The target was a DUF6538 domain-containing protein from Sphingomonadaceae.

Target sequence: MLKMRLMTHVRRSSDGGFEVRIVVPPDLQSTVGKANLTKRLGRLSMLEANRRAAPVICHFQRVLEQARAGCDDVGPPAQTALPMSRGQT

Starting nanobody, numbered sequentially along the chain: QVQLVESGGGLVQAEGSLRLSCLVSGDIGDVPLKGWYRQAPGKQREFVARIFNRDNTAYADSVRGRFTISKDNSKKTLYLQMGSLQPEDTAVYYCRLLDFDDYWGQGTQVTVSS

Predicted complex (target, then binder):
């Protein structure tokens, strides 16, 4: 029987639910002001946890992208003021 | 269901000042990224300023030294103090909160006349 796997960054929390947790890279922690980006998803099936985690992971990754740009930011992003990919605006 | 409402825009003469406010319906203290963006007529939306936790800030080169981003967590408000305004600063200004969701305000018009 195939077993369902949690997506990267999704983990079981101690209360029996699930959470998204992304470790902030050490070089970005002073900029972001946090060691981790975390969102509790609650008590869900593994399938539903993975489904709800996907957009959360995307948004947290954008925080980190902006923190990197801020570390080296000398002006607006190359093409737009924001990433203009789907789900960002 | 977080809502962001910008205010403080308007018409101002060159070299003037404005303070934009963004009132948030929820807590802002844990939001890792808060920012201001703007869109001039016929142009793409561009980054203006952002503030991370512990007040780490960044600015677009075009506004550095003239604009200051700040926040007041108790008032659930993000601010943009704009000084030495020039006609090229004319745009709709948007506030943004980015955490596990990406929230945008409706925008407020700033018009700088020469």
């Amino acid at each position: 029987m195939l077993k369902m796997r949690l997506m990267t960054h999704v983990r079981r929390s101690s209360d029996g639910g699930f959470e998204v947790r992304i470790v902030v890279p050490p070089d970005l922690q002073s900029t972001v002001g946090k060691a981790n980006l975390t969102k509790r998803l609650g008590r869900l099936s593994m399938l539903e946890a993975n489904r709800r985690a996907a957009p959360v992971i995307c948004h947290f990754q954008r925080v980190l992208e902006q923190a990197r740009a801020g570390c080296d930011d000398v002006g607006p992003p190359a093409q737009t003021a924001l990433p203009m990919s789907r789900g960002q605006t | 269901q977080v809502q962001l409402v910008e205010s403080g825009g308007g018409l101002v003469q060159a070299e003037g000042s404005l303070r934009l406010s963004c009132l948030v319906s929820g807590d802002i203290g844990d939001v890792p990224l808060k920012g201001w963006y703007r869109q001039a007529p016929g142009k793409q939306r561009e980054f203006v300023a952002r503030i991370f936790n512990r007040d780490n800030t960044a600015y677009a080169d075009s506004v550095r030294g003239r604009f200051t981003i700040s926040k007041d967590n108790s008032k659930k408000t993000l601010y943009l103090q704009m000084g030495s305004l020039q006609p090229e600063d004319t745009a709709v200004y948007y506030c943004r909160l980015l955490d596990f969701d990406d929230y945008w305000g409706q925008g407020t018009q700033v018009t700088v006349s020469s």

All structures and effects on binding described here were computed, and none was tested by experiment.

## Variant 1: R50F and D101Y

The first variant combined R50F in the binder's CDR2 with D101Y in CDR3, and it was predicted to bind far more loosely than the starting design. R50 had hydrogen-bonded to target Q66, including its backbone, while D101 had only grazed target H59. The variant could not be placed reliably on the target. Phenylalanine cannot supply those hydrogen bonds, but the two replacements were not separated. The starting design remained the incumbent, the best design so far.

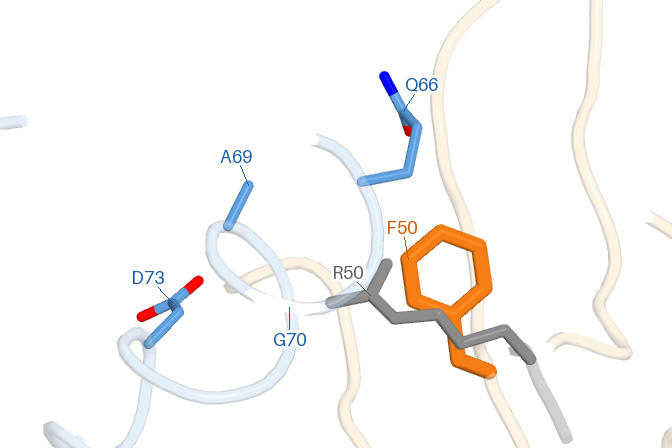
R50F is shown near target Q66, A69, G70 and D73, with the old side chain gray, the new one orange and target residues blue. These views use one predicted model apiece and draw its polar contacts as dashes; the discussion ignores those that don't recur across predictions.

## Variant 2: R50Y

R50Y alone was classified as strongly affinity-reducing in the prediction, and it was dropped. Again no dependable binding mode emerged. Tyrosine has a hydroxyl, but its rigid ring probably could not reproduce the way arginine's long, flexible side chain both lay against target Q66 and donated hydrogen bonds to it.

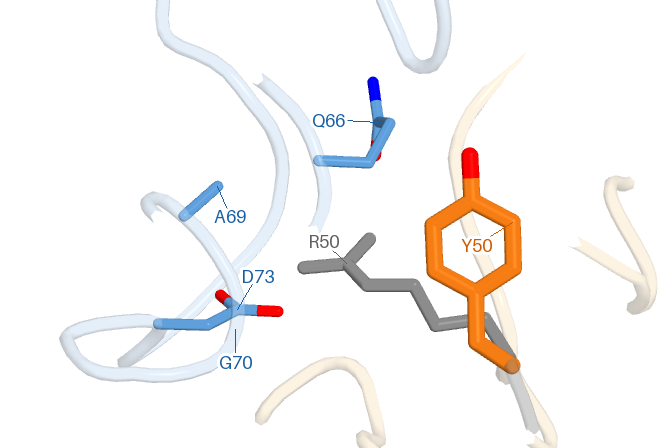
R50Y is laid onto the earlier design's pose, near target Q66, A69, G70 and D73.

## Variant 3: N56V

The computed binding call for N56V in CDR2 was a gain, and this variant became the incumbent. Both asparagine and valine rested against target T31, whose methyl group may suit a small nonpolar neighbor. The binder also shifted, so that its R50 hydrogen-bonded to the backbone of target C71 and its R54 met target S30. Some of the benefit may have come from this repositioning.

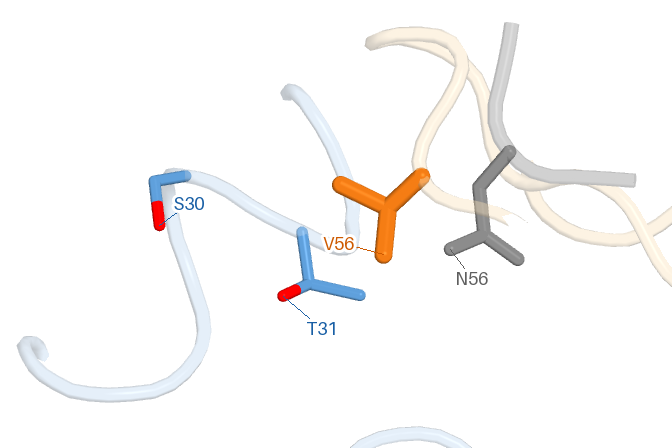
N56V is shown beside target S30 and T31.

## Variant 4: D30E and V56A

For the modeled complex, D30E in CDR1 together with V56A was roughly affinity-neutral. E30 kept the backbone hydrogen bond to target K34 and added a salt bridge to it, whereas the smaller A56 scarcely reached target T31. The pose moved, costing the R50 bond to target C71 and a salt bridge between binder R96 and target D73. Gains and losses may have canceled, and the incumbent stayed.

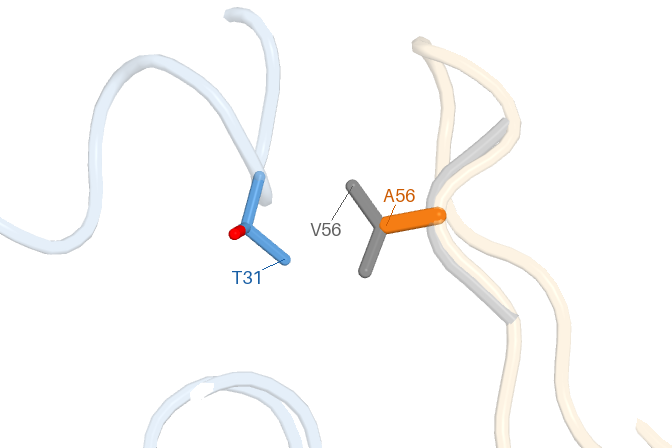
V56A is shown beside target T31, with the old binder laid onto the new pose.

## Variant 5: K34M

Grafting K34M onto the incumbent's CDR1 greatly loosened its predicted grip, and the replacement was discarded. The binder's K34 had made no consistent contact with the target, yet the methionine variant had no trustworthy pose. The contacts did not explain this, although the lysine may have supported the neighboring loops.

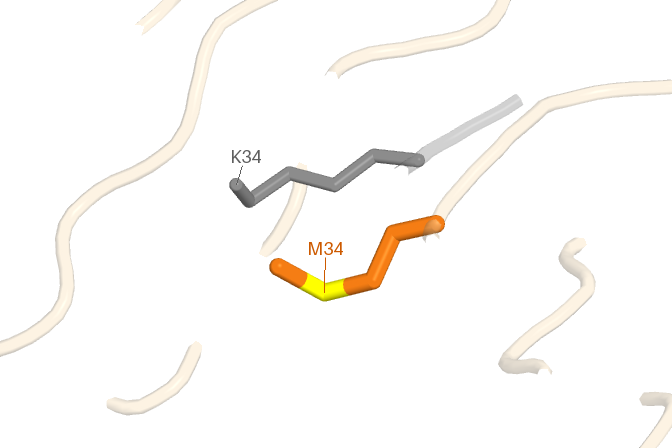
The binder's K34M is shown, with no target residue close enough to be drawn.

## Variant 6: F100Y

With F100Y in CDR3, the binder's expected affinity held about steady, so F100 was retained. Like phenylalanine, tyrosine lay against target K39, V56 and F60 and made a backbone hydrogen bond to target H59. This largely nonpolar patch appeared to accept the extra hydroxyl without rewarding it.

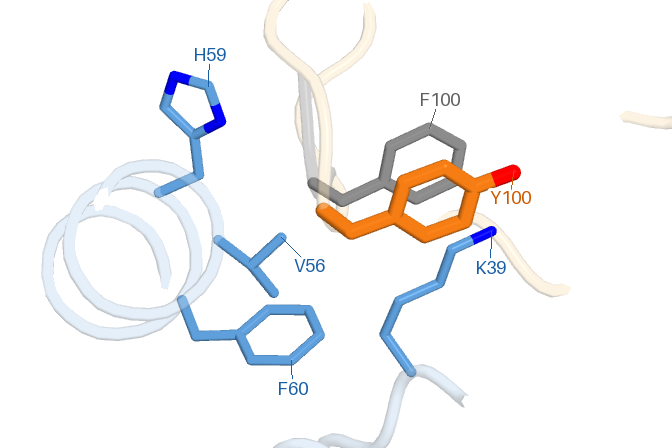
F100Y is shown among target K39, V56, H59 and F60.

## Variant 7: P32L

P32L in CDR1 was evaluated next, and the resulting binder was predicted to be much looser than the incumbent, which stayed. Proline had nestled against target L37 and V63, while the leucine variant could not be positioned with confidence. Leucine is chemically suited to such neighbors, so the contacts offered no clear explanation. Removing proline's backbone constraint may have unsettled the binding mode in this sequence background.

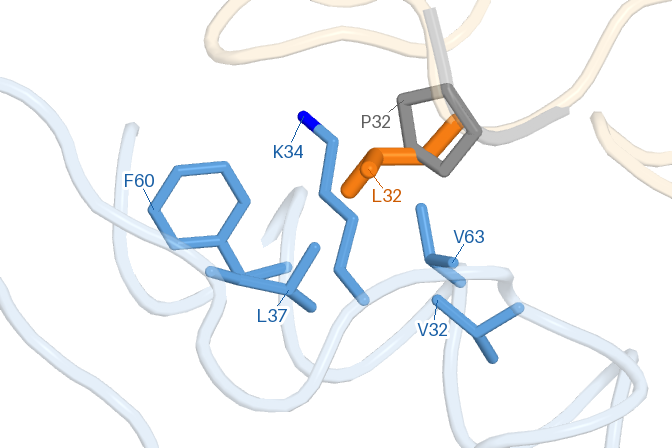
P32L is laid onto the earlier design's pose, near target V32, K34, L37, F60 and V63.

## Variant 8: F52W

The prediction classed F52W in CDR2 as strongly affinity-reducing, and it was set aside. F52 had fitted against target T31, Q66 and A67, but tryptophan left the binder's placement uncertain. The site between these helical residues may have been shaped for a phenyl ring and too tight for an indole.

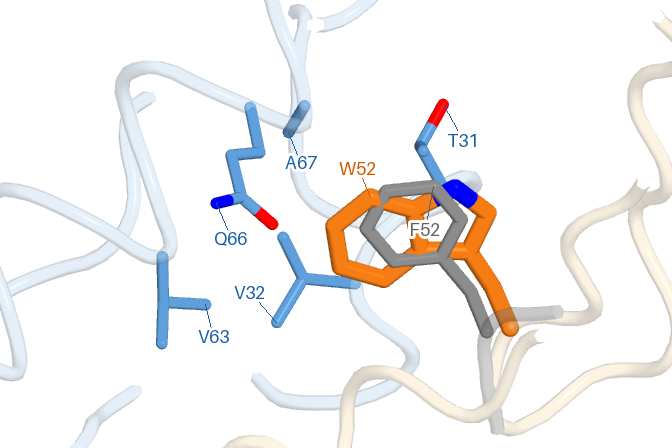
F52W is shown among target T31, V32, V63, Q66 and A67.

## Variant 9: D30W and P32M

The computed call for D30W with P32M was a large loss, leaving the incumbent in place. D30 had made a backbone hydrogen bond to target K34, and P32 had touched target L37 and V63. With both CDR1 side chains enlarged, no credible complex was found, and neither replacement could be blamed individually.

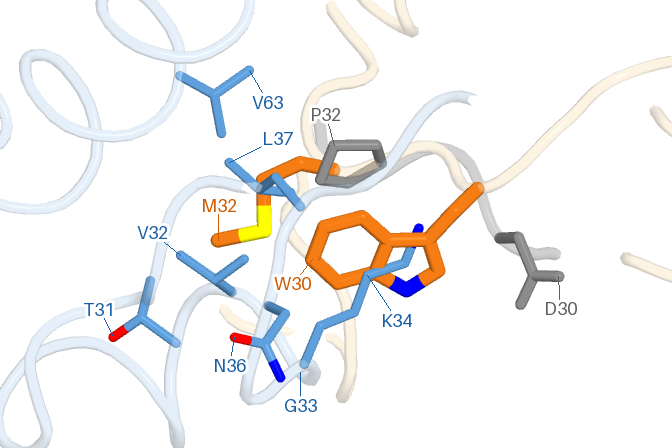
P32M and D30W are laid onto the earlier design's pose, near target T31, V32, G33, K34, N36, L37 and V63.

## Variant 10: A58H and F100W

In the modeled complex, A58H in CDR2 together with F100W was affinity-enhancing, and both entered the incumbent. A58 had lacked a lasting contact, whereas H58 reached target G70 as the pose shifted. W100 kept its contacts with target K39 and F60 and the backbone bond to target H59, though it no longer sat against target V56. The added contact or the broader ring could have helped, but their contributions were not separated.

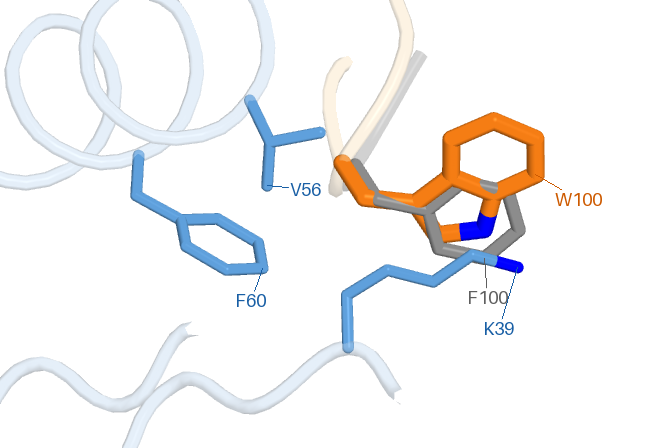
F100W is shown near target K39, V56 and F60, with the old binder laid onto the new pose.

## Variant 11: L98I

Introducing L98I into CDR3 loosened the incumbent's predicted grip, so leucine was kept. Both isomers contacted target H59, R62 and V63, so the partners alone did not explain the loss. Isoleucine branches closer to the backbone, and the accompanying shift in pose suggested a poorer fit against this face of the target helix.

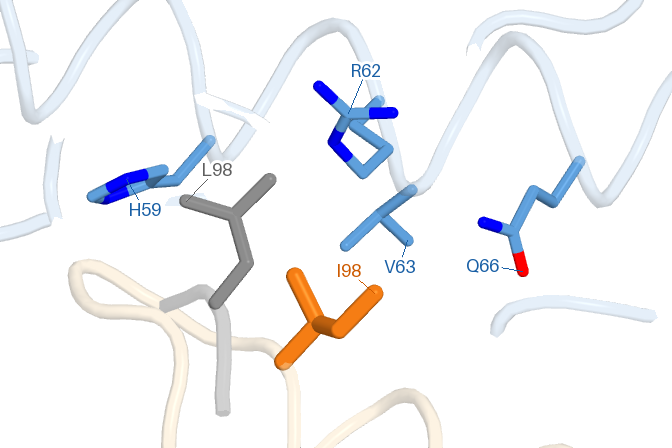
L98I is shown beside target H59, R62, V63 and Q66.

## Variant 12: N53R

When the binder was modified by N53R in CDR2, its expected affinity fell sharply, and the incumbent stayed. N53 had only skimmed target T31, V32, G33 and K34. Arginine gained a hydrogen bond to the backbone of target G33 but also pressed against target K34. Repulsion between the two positive charges probably outweighed the new bond.

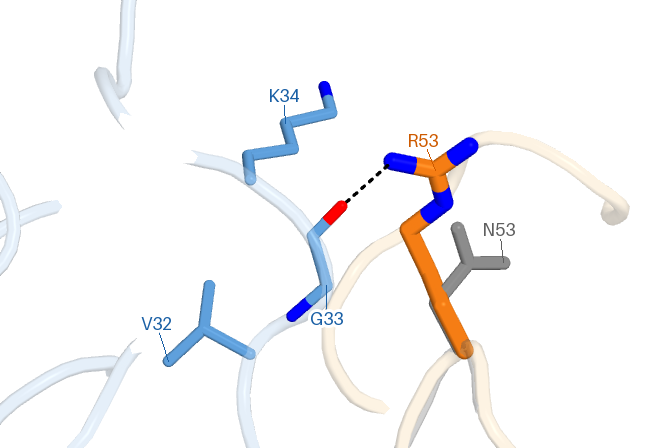
N53R is shown near target V32, G33 and K34, with the old binder laid onto the new pose.

## Variant 13: N53H and W100Y

The variant carrying N53H and W100Y was predicted to bind about as tightly as the incumbent, and it was not adopted. Unlike asparagine, H53 settled against target G33 and formed a backbone-to-backbone hydrogen bond with target T31. Y100 kept tryptophan's contacts and regained target V56. However, binder P32 lost touch with target L37 and binder R54 with target G33, which may have offset those gains.

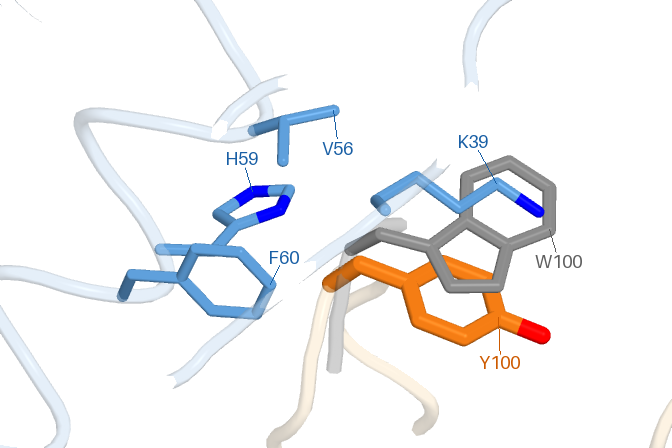
W100Y is shown among target K39, V56, H59 and F60.

## Variant 14: F52R

F52R was classified as strongly affinity-reducing in the model, so F52 stayed. The ring's contacts with target T31, Q66 and A67 gave way to an unresolved binding mode. Together with the tryptophan result, this suggested that the site preferred a compact, uncharged ring to a longer or bulkier side chain.

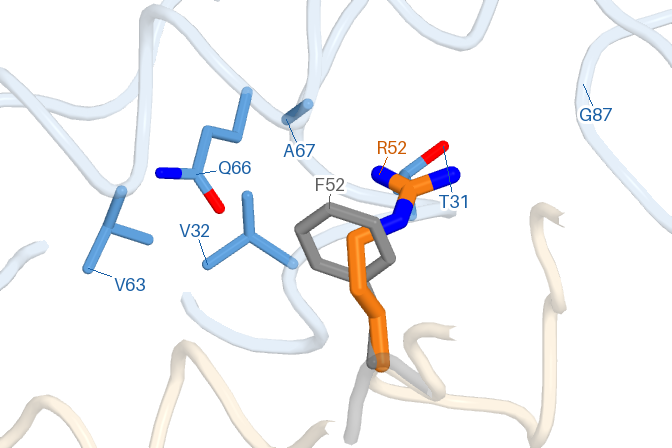
F52R is laid onto the earlier design's pose, near target T31, V32, V63, Q66, A67 and G87.

## Variant 15: R50T, N53L, D99V and W100A

The predicted call for R50T, N53L, D99V and W100A together was a large loss, and none was kept. T50 hardly reached target Q66 and lost arginine's hydrogen bond. L53 leaned on target G33 and K34, while V99, like aspartate, only brushed target H59 and F60. A100 touched target K39, V56 and F60 and kept the backbone bond to target H59, but offered far less surface than tryptophan. Binder D30 also lost its bond to target K34. Shrinking positions 50 and 100 was a plausible cause, though neither change was isolated.

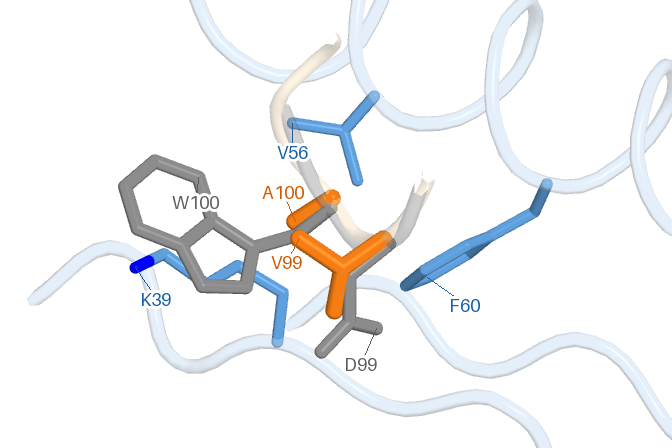
W100A and D99V are shown near target K39, V56 and F60, with the old binder laid onto the new pose.

## Variant 16: P32L, N53H, R54S and D101M

For the modeled complex, the combination of P32L, N53H, R54S and D101M was affinity-enhancing, and it became the incumbent. L32 kept proline's contacts with target L37 and V63 and extended to target K34 and F60. H53 lay against target G33 and K34 without arginine's full positive charge. Where R54 had rested on target S30 and G33, the small S54 hydrogen-bonded to the backbone of target S30 and T31. M101, like aspartate, was marginal to target H59. The pose shifted, and binder D30 lost its bond to target K34.

No single replacement could take the credit. P32L had been strongly unfavorable alone in an earlier incumbent, so its effect appeared to depend on the surrounding sequence.

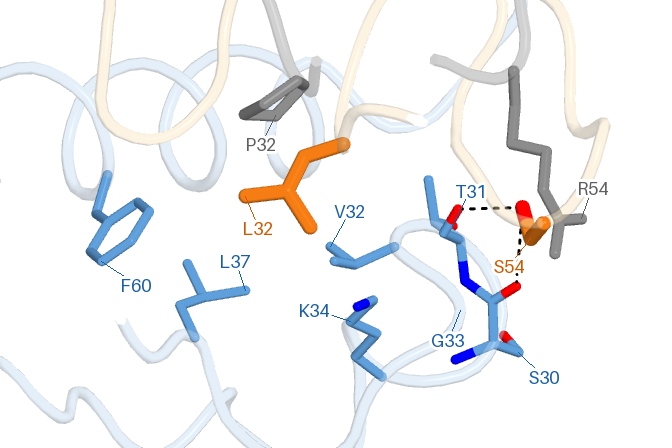
P32L and R54S are shown near target S30, T31, V32, G33, K34, L37 and F60.

## What the predictions favor

Variant 16 was the best design overall, with a confidently modeled interface and far stronger predicted binding than the start. It carried P32L, N53H, R54S, N56V, A58H, F100W and D101M.

Final sequence: QVQLVESGGGLVQAEGSLRLSCLVSGDIGDVLLKGWYRQAPGKQREFVARIFHSDVTHYADSVRGRFTISKDNSKKTLYLQMGSLQPEDTAVYYCRLLDWMDYWGQGTQVTVSS

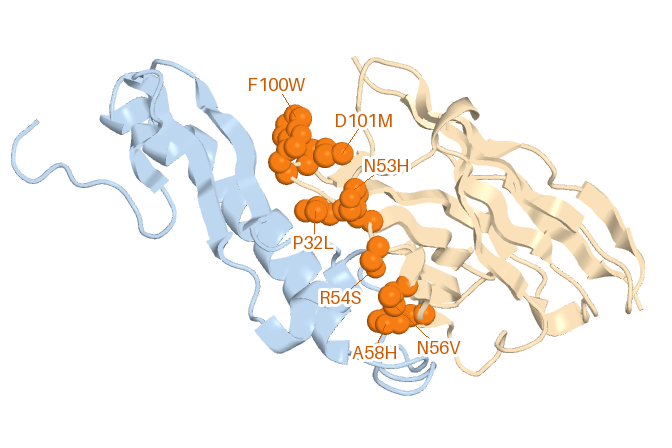
The whole final complex is shown with the target pale blue, the binder pale orange and the side chains that differ from the start as orange spheres.

Along the target helix spanning V56 to A67, the predictions favored arginine at binder position 50 to hydrogen-bond with target Q66, phenylalanine at 52 against target T31, Q66 and A67, and leucine at 98 against target H59, R62 and V63. An aromatic ring suited position 100, beside target K39, V56 and F60. Position 32 met the nonpolar target L37 and V63 with proline or, in the final combination, leucine.

Around target S30 to K34, the favored design used largely uncharged side chains: histidine at 53, serine at 54 for backbone hydrogen bonds, and valine at 56. At the periphery, binder H58 met target G70, and framework Q44 and R64 formed a hydrogen bond to the backbone of target L82 and a salt bridge with target D72, respectively.

The predictions argued against aromatic replacements for R50, tryptophan or arginine at 52, isoleucine at 98, and a positive charge at 53 beside target K34. They also favored keeping the binder's own K34, even though it made no consistent contact with the target.